Engineer: The target is a thiol-disulfide isomerase and thioredoxin from Halieaceae, and the binder is a 91-residue minibinder. Which surface does the binder cover? These are the starting sequences.

Target: MAQPILYSTPACHLCELAEGLLLEAARATVPGLVWRVVDISGDDALFERYGERIPVLCFASGAELDWPFTGEELHRALRREGLCQGPG
Starting binder: SSEKMFDSIEDMLENDPDLKDDPQANFLRLLLKLIKKNYKRQSPKIVKQRLEQVKEELEMWKERSPELAKQIDELIKKVDELIEEIEKEAQ

Structure prediction before any mutation:
């Protein structure tokens, strides 16, 4: 499974902004893009690792994209990770 | 001191009767505890960036809950004062 993971928590408003950028990418520039959302608040190890950093997008390669990022930065990261599999 | 200022913000999030049961207050309290735990091991620039993100969370919370604007503005002011104190202590 090659889905990226968005580390987040429901009470995090910056995380909502990051997922908004993912939804826009899936709608417009990377049709078929899918990801998993992982809530870090229920796991002490995840909170220690990501709590100061969320939202963080983690790719199957192990590469991570930390907030803040723009839609353009997100698109470049998706392309680097091979997730822009459309005609272009 | 920076530690007392972290404690003041955390105490308000934990104990203010209008804030204490809100999931936003709990998230921000835990985030501030983590930042406080780590800030002496990080550059002041990184700590400032973390605290600026806390302020962004507070601003968005205020937009969604305008009835809490006074309490949230007080929290924002406390975070600004903490940023200034961390910068002073870094000399």

Analyst: It covers a patch with a greasy floor and an acidic rim. On the target, T9, A11 and C12 lie in a loop that runs into a helix carrying H13, L14, E16 and L17. Beside them, a second helix presents F47, E48, G51 and E52, with I54 in the loop after it. Two binder helices do the work. Helix 2 places F27 against T9, A11, C12 and I54, and L30, L31, L34 and I35 along the second target helix. Helix 3 reaches H13 and L14 through E57, while R50 pairs with E52 and R64 with E16.

Engineer: How solid is that picture?

Analyst: It is all computed: the structures are models and the outcomes come from a model's score of the interface, so nothing here has been measured.

Engineer: Trial 1 joins E57Y + M60A, both on binder helix 3. Does binding to the target get worse or better?

Analyst: Much worse, most likely. In the starting design, E57 packs on the target's C12, H13 and L14 and hydrogen-bonds to the backbone of H13 and L14, while M60 packs on H13 and L17. With both changes, the model finds no placement it trusts. Tyrosine lacks glutamate's charge and alanine is far smaller than methionine, but the pair can't be separated here. The start remains the best design so far.

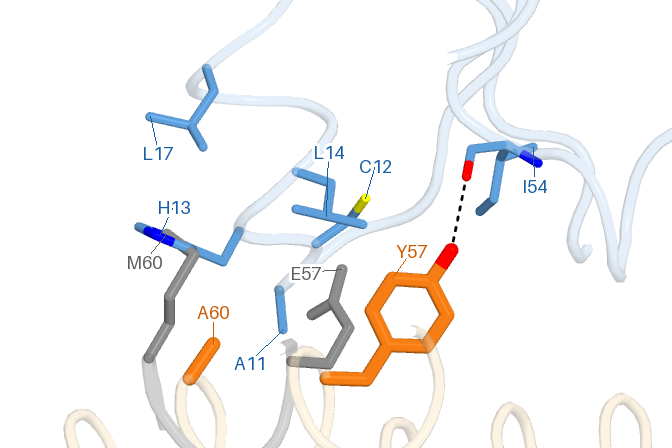
Close-up of E57Y + M60A, with old side chains in gray, new ones in orange, and target residues A11, C12, H13, L14, L17 and I54 in blue. In every panel, a dashed line is a polar contact in that particular model; the text counts only contacts that most of the models share.

Engineer: How is binding affected by trial 2, Q53E, also on helix 3?

Analyst: Negatively, and by a wide margin, according to the prediction. Q53 packs on the target's L14; with E53 the binding pose is no longer reliable. A likely reason is that a negative charge suits neither a greasy leucine nor a surface already rich in acids. The change is dropped.

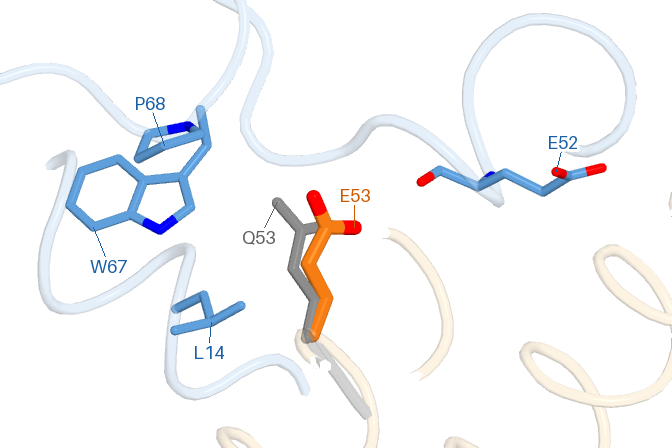
Close-up of Q53E, laid onto the earlier design's pose, with target residues L14, E52, W67 and P68.

Engineer: Trial 3 is M60F on helix 3. Can it be regarded as beneficial for engagement of the target?

Analyst: Yes, the model expects a plain gain. M60 packs on the target's H13 and L17, whereas F60 keeps only H13. The contact list therefore doesn't explain the improvement. M60F is carried forward, so later changes at this position start from F60.

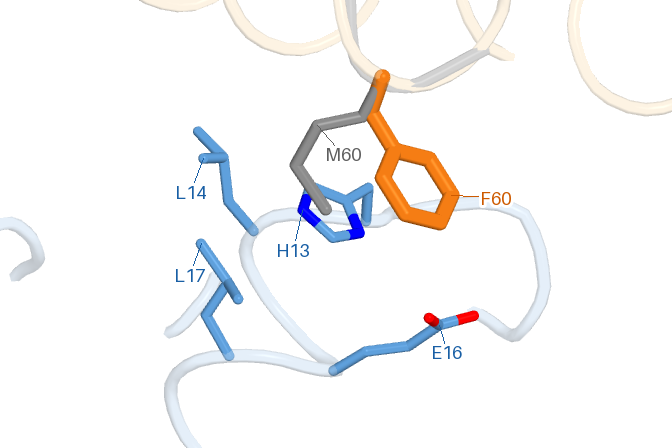
Close-up of M60F, with target residues H13, L14, E16 and L17.

Engineer: Thinking about L34D + F60I for trial 4, one change on each binding helix. Worth it?

Analyst: Probably not; binding is predicted to fall sharply. L34, on helix 2, packs on the target's F47, G51 and E52, and F60 packs on H13. Neither replacement gets a dependable position in the model. Aspartate probably fits badly, being charged where F47 wants a greasy partner and E52 is already negative. How much F60I adds to the damage is unknown. The best design so far keeps L34 and F60.

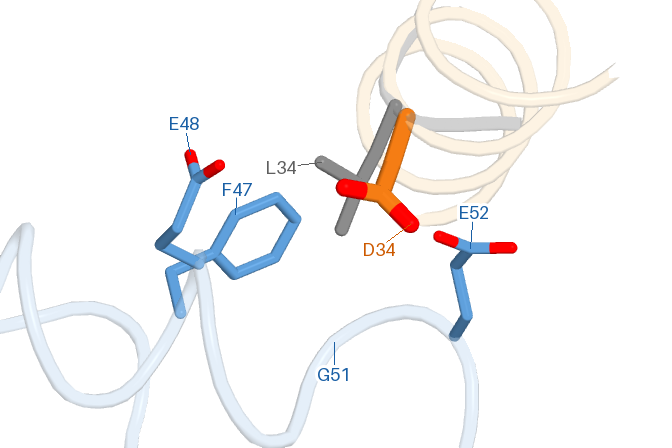
Close-up of L34D, laid onto the earlier design's pose, with target residues F47, E48, G51 and E52.

Engineer: What verdict would you give N38S + F60E, trial 5, for binding the target?

Analyst: Unfavourable; a large drop is predicted. N38, near the end of helix 2, hydrogen-bonds to the target's E52, and F60 on helix 3 packs on H13. The model can't settle how the double variant sits. Glutamate puts a negative charge near E16, which could repel it, while serine is shorter than asparagine. The trial doesn't say which change matters more, and neither is kept.

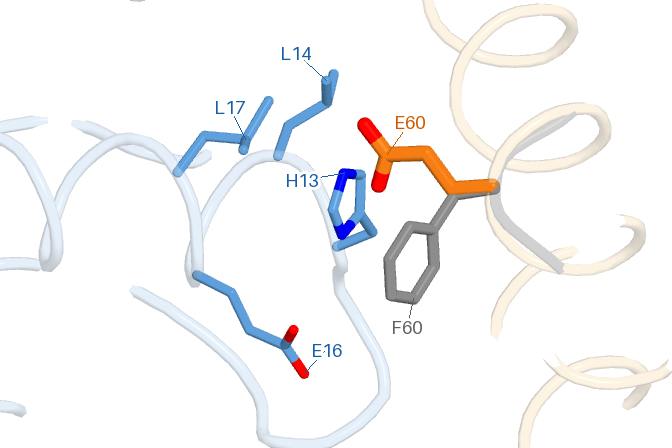
Close-up of F60E, laid onto the earlier design's pose, with target residues H13, L14, E16 and L17.

Engineer: Trial 6 is R50A + E57V on helix 3. Is binding worse or better with this variant?

Analyst: Worse, most likely, and by a lot. R50 forms a salt bridge with the target's E52 and hydrogen-bonds to that residue's backbone. E57 holds the backbone of H13 and L14 while packing on C12, H13 and L14. The variant has no trustworthy pose. Neither alanine nor valine has a side chain that can replace those polar contacts, which probably contributes, though the two losses come together. Both original residues stay.

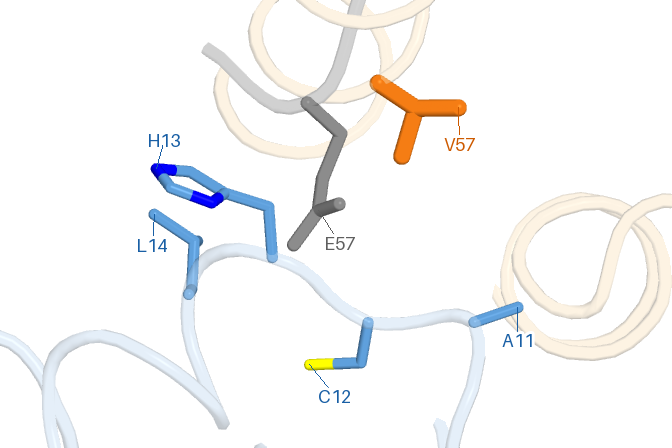
Close-up of E57V, laid onto the earlier design's pose, with target residues A11, C12, H13 and L14.

Engineer: How is binding affected by L30R, trial 7, on helix 2?

Analyst: Positively; the prediction shows a clear improvement. L30 packs only on the target's F47. R30 still packs there, and adds a salt bridge with D44, a hydrogen bond to the backbone of S41 and packing on S41. The likely gain is charge pairing at the acidic rim without giving up F47. L30R joins M60F in the best design so far.

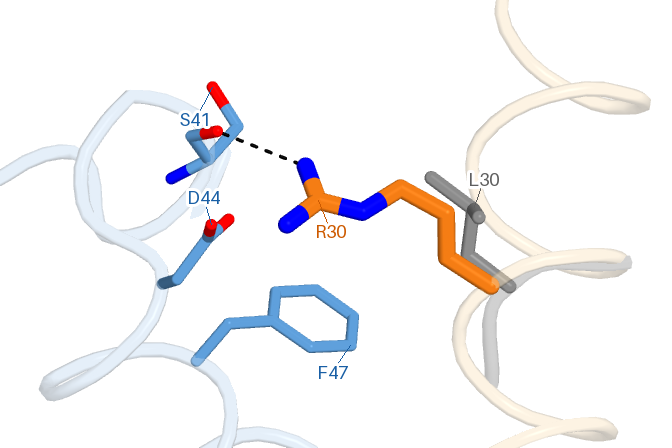
Close-up of L30R, with target residues S41, D44 and F47.

Engineer: Trial 8 is E57N, on its own this time. Can it be regarded as beneficial for engagement?

Analyst: No, it is strongly detrimental in the model. E57 packs on the target's C12, H13 and L14 and hydrogen-bonds to the backbone of H13 and L14. N57 keeps only the hydrogen bond to H13's backbone. Asparagine is polar but shorter, so it probably can't cover the same ground. A new hydrogen bond from Q42 to E52 doesn't make up for it. E57 stays.

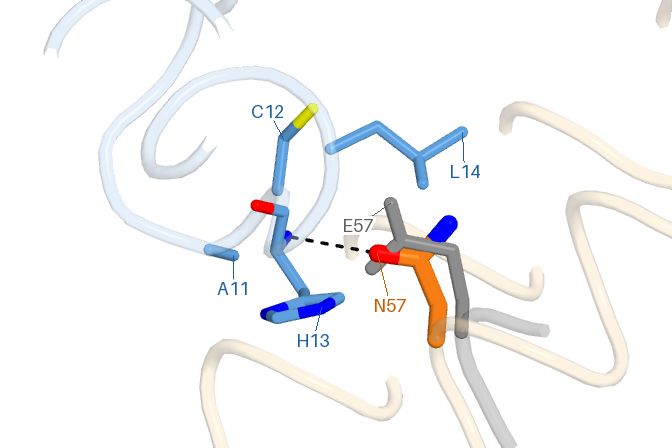
Close-up of E57N, with target residues A11, C12, H13 and L14.

Engineer: Thinking about Q53M for trial 9, the helix 3 position where glutamate was tried. Worth it?

Analyst: Not for binding; no real change is expected. Q53 packs on the target's L14, and M53 does the same. Swapping a polar side chain for a greasy one of similar length leaves the contact as it was. The best design so far keeps Q53.

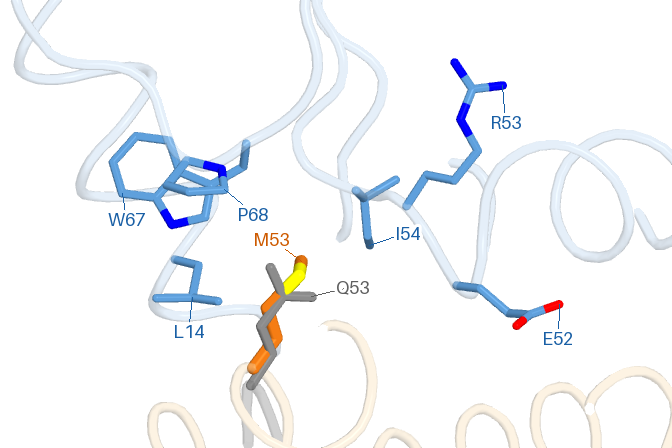
Close-up of Q53M, with target residues L14, E52, R53, I54, W67 and P68.

Engineer: What verdict would you give Q24T + E57N, trial 10?

Analyst: Unfavourable; binding is predicted to go far down. Q24, early in helix 2, packs on the target's A11 and hydrogen-bonds to its backbone; T24 only packs. N57 again loses its packing and its hydrogen bond to L14's backbone. F60 picks up contact with E16, which isn't enough. E57N alone already costs this much, so the share due to the shorter threonine is unclear. Both changes are dropped.

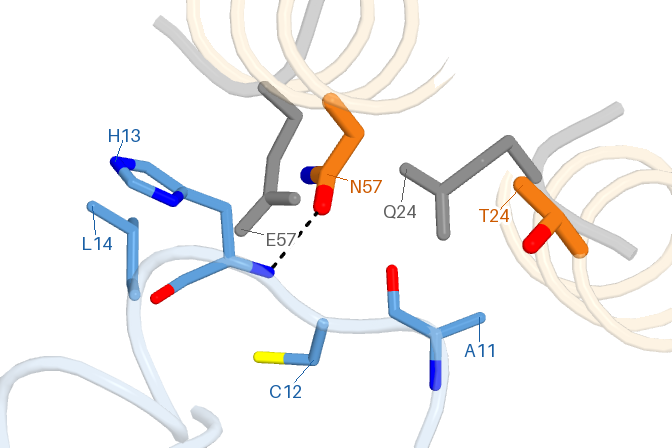
Close-up of Q24T + E57N, with target residues A11, C12, H13 and L14.

Engineer: Trial 11 is R30S + E57K. Does binding get worse or better?

Analyst: Far worse, most likely. R30 pairs with the target's D44, hydrogen-bonds to the backbone of S41 and packs on S41 and F47; E57 makes its usual contacts with C12, H13 and L14. The model has no firm pose for the variant. Serine can't form the salt bridge, and lysine reverses the charge at 57, so either could be harmful. R30 and E57 both remain.

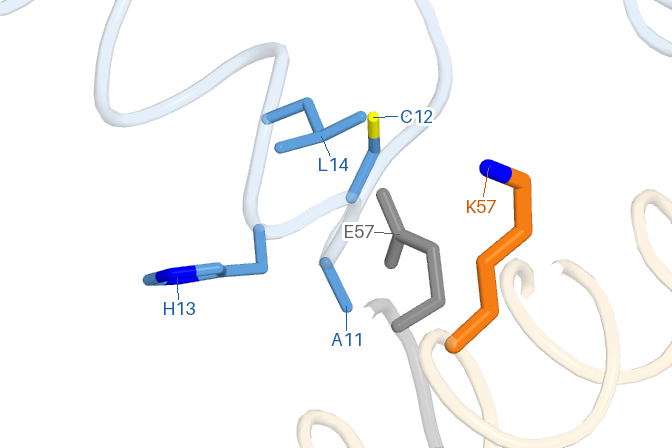
Close-up of E57K, with target residues A11, C12, H13 and L14.

Engineer: How is binding affected by F60A, trial 12?

Analyst: It isn't, really, as far as the model can tell. F60 packs on the target's H13, and so does the much smaller A60. Nearby, E57 loses its packing on L14, yet the ranking hardly moves. The aromatic ring therefore doesn't look essential in this context. F60 stays in the best design so far.

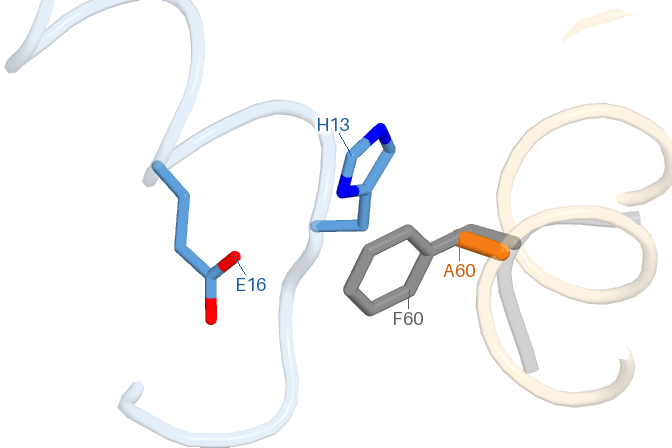
Close-up of F60A, with target residues H13 and E16.

Engineer: Can L34W, trial 13 on helix 2, be regarded as beneficial for the target?

Analyst: No, it is predicted to be badly detrimental. L34 packs on the target's F47, E48, G51 and E52. W34 leaves the model without a credible pose. Tryptophan is greasy too, so its size is the likelier problem: the space that holds leucine may be too small. L34 is kept.

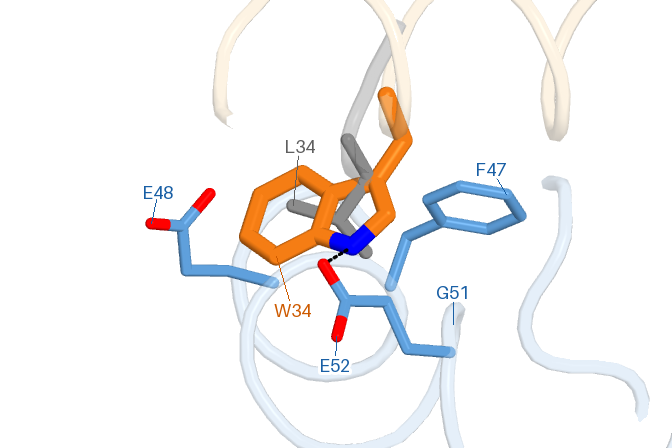
Close-up of L34W, with target residues F47, E48, G51 and E52.

Engineer: Thinking about Q53M + E57N for trial 14. Worth it?

Analyst: Probably not; binding is predicted to fall, though less steeply than with E57N alone. M53 packs on the target's L14 as Q53 does. N57 now hydrogen-bonds to the backbone of both H13 and L14, but still loses the packing on C12, H13 and L14. That missing packing may be what the shorter side chain costs. The best design so far is unchanged.

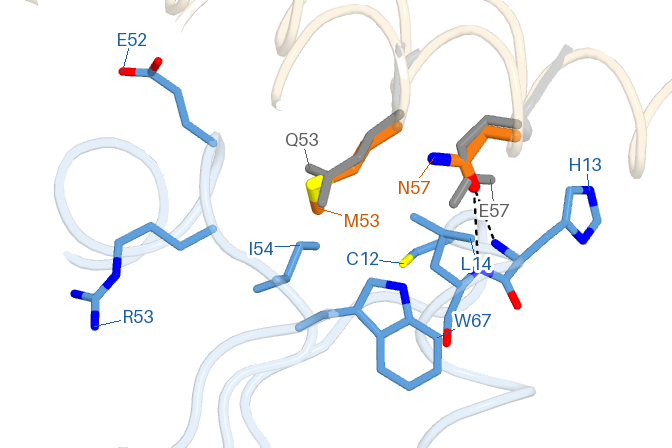
Close-up of Q53M + E57N, with target residues C12, H13, L14, E52, R53, I54 and W67.

Engineer: What verdict would you give E57N + R64K, trial 15?

Analyst: Unfavourable, with a large predicted loss. N57 keeps only its hydrogen bond to the backbone of the target's H13. R64, further along helix 3, has a salt bridge with E16, while K64 makes no lasting contact with the target. Lysine carries the same charge, so charge alone doesn't seem to secure that pairing. Since E57N is harmful by itself, R64K's own cost can't be read here. Neither goes forward.

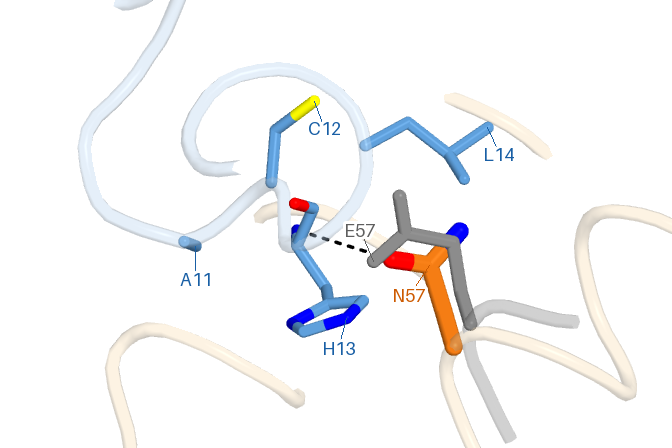
Close-up of E57N, with target residues A11, C12, H13 and L14.

Engineer: Trial 16 is I35M + Q53M, one change on each helix. Is binding worse or better?

Analyst: Better, most likely, by a plain step. M35 packs on the target's E52 just as I35 does. M53 packs on L14 and now also on W67, and R64 gains a hydrogen bond to H13. The extra greasy contact with W67 may help. Q53M alone is flat, so the gain depends on I35M or on the two together; I35M isn't tested alone. Both changes are carried forward.

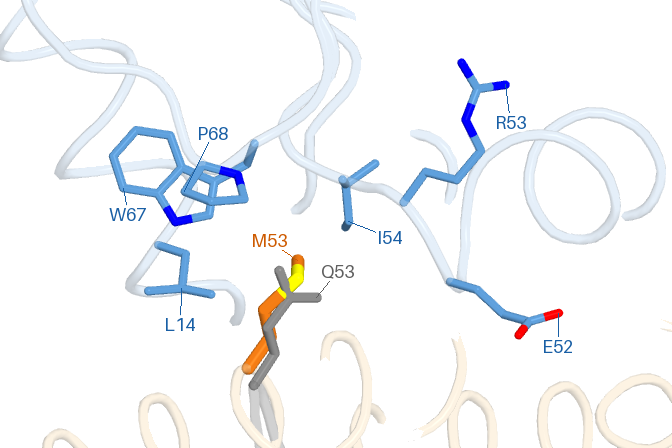
Close-up of Q53M, with target residues L14, E52, R53, I54, W67 and P68.

Engineer: Which design is the overall best, then?

Analyst: This one, carrying L30R, I35M, Q53M and M60F. It is predicted to bind far better than the start, with a confident modelled interface.

Final binder: SSEKMFDSIEDMLENDPDLKDDPQANFLRRLLKLMKKNYKRQSPKIVKQRLEMVKEELEFWKERSPELAKQIDELIKKVDELIEEIEKEAQ

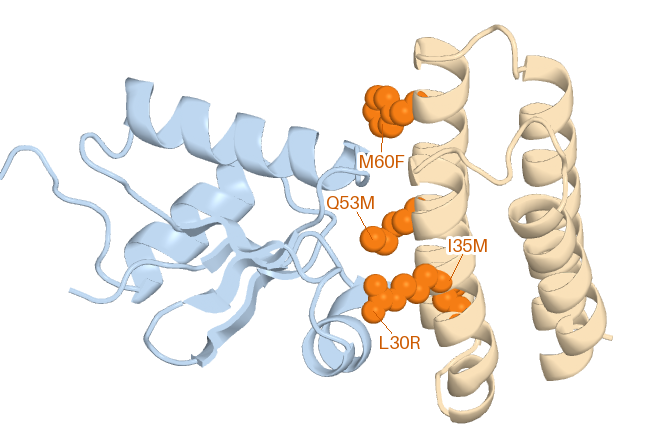
The whole final complex, with the target in pale blue, the binder in pale orange, and the side chains that differ from the start as orange spheres.

Engineer: So what does this target want from a binder?

Analyst: The predictions favor a glutamate at 57 above all. It spans the target's C12, H13 and L14, and every variant containing a replacement there does worse; asparagine does so even alone. They also favor a leucine at 34 against F47 and G51, since tryptophan fails alone and aspartate fails alongside F60I.

Around that core, the acidic rim rewards positive charge. R30 reaches D44 and still covers F47, and R50 and R64 pair with E52 and E16, though those two are only tested alongside changes at 57. K37 pairs with E48 and is untested. Q24 and N38 supply hydrogen bonds to A11 and E52, but their own worth isn't isolated.

Position 53 accepts glutamine or methionine, but not glutamate. Position 60 is more forgiving: phenylalanine beats methionine, yet alanine matches phenylalanine, and the poor results with isoleucine and glutamate come with other changes. F27, L31 and E56 make contacts in the model but are never varied, so keeping them is the cautious choice.

What to avoid is added negative charge near the target's acids, a bulky ring at 34, and anything at 57 that gives up glutamate's combined packing and hydrogen bonding.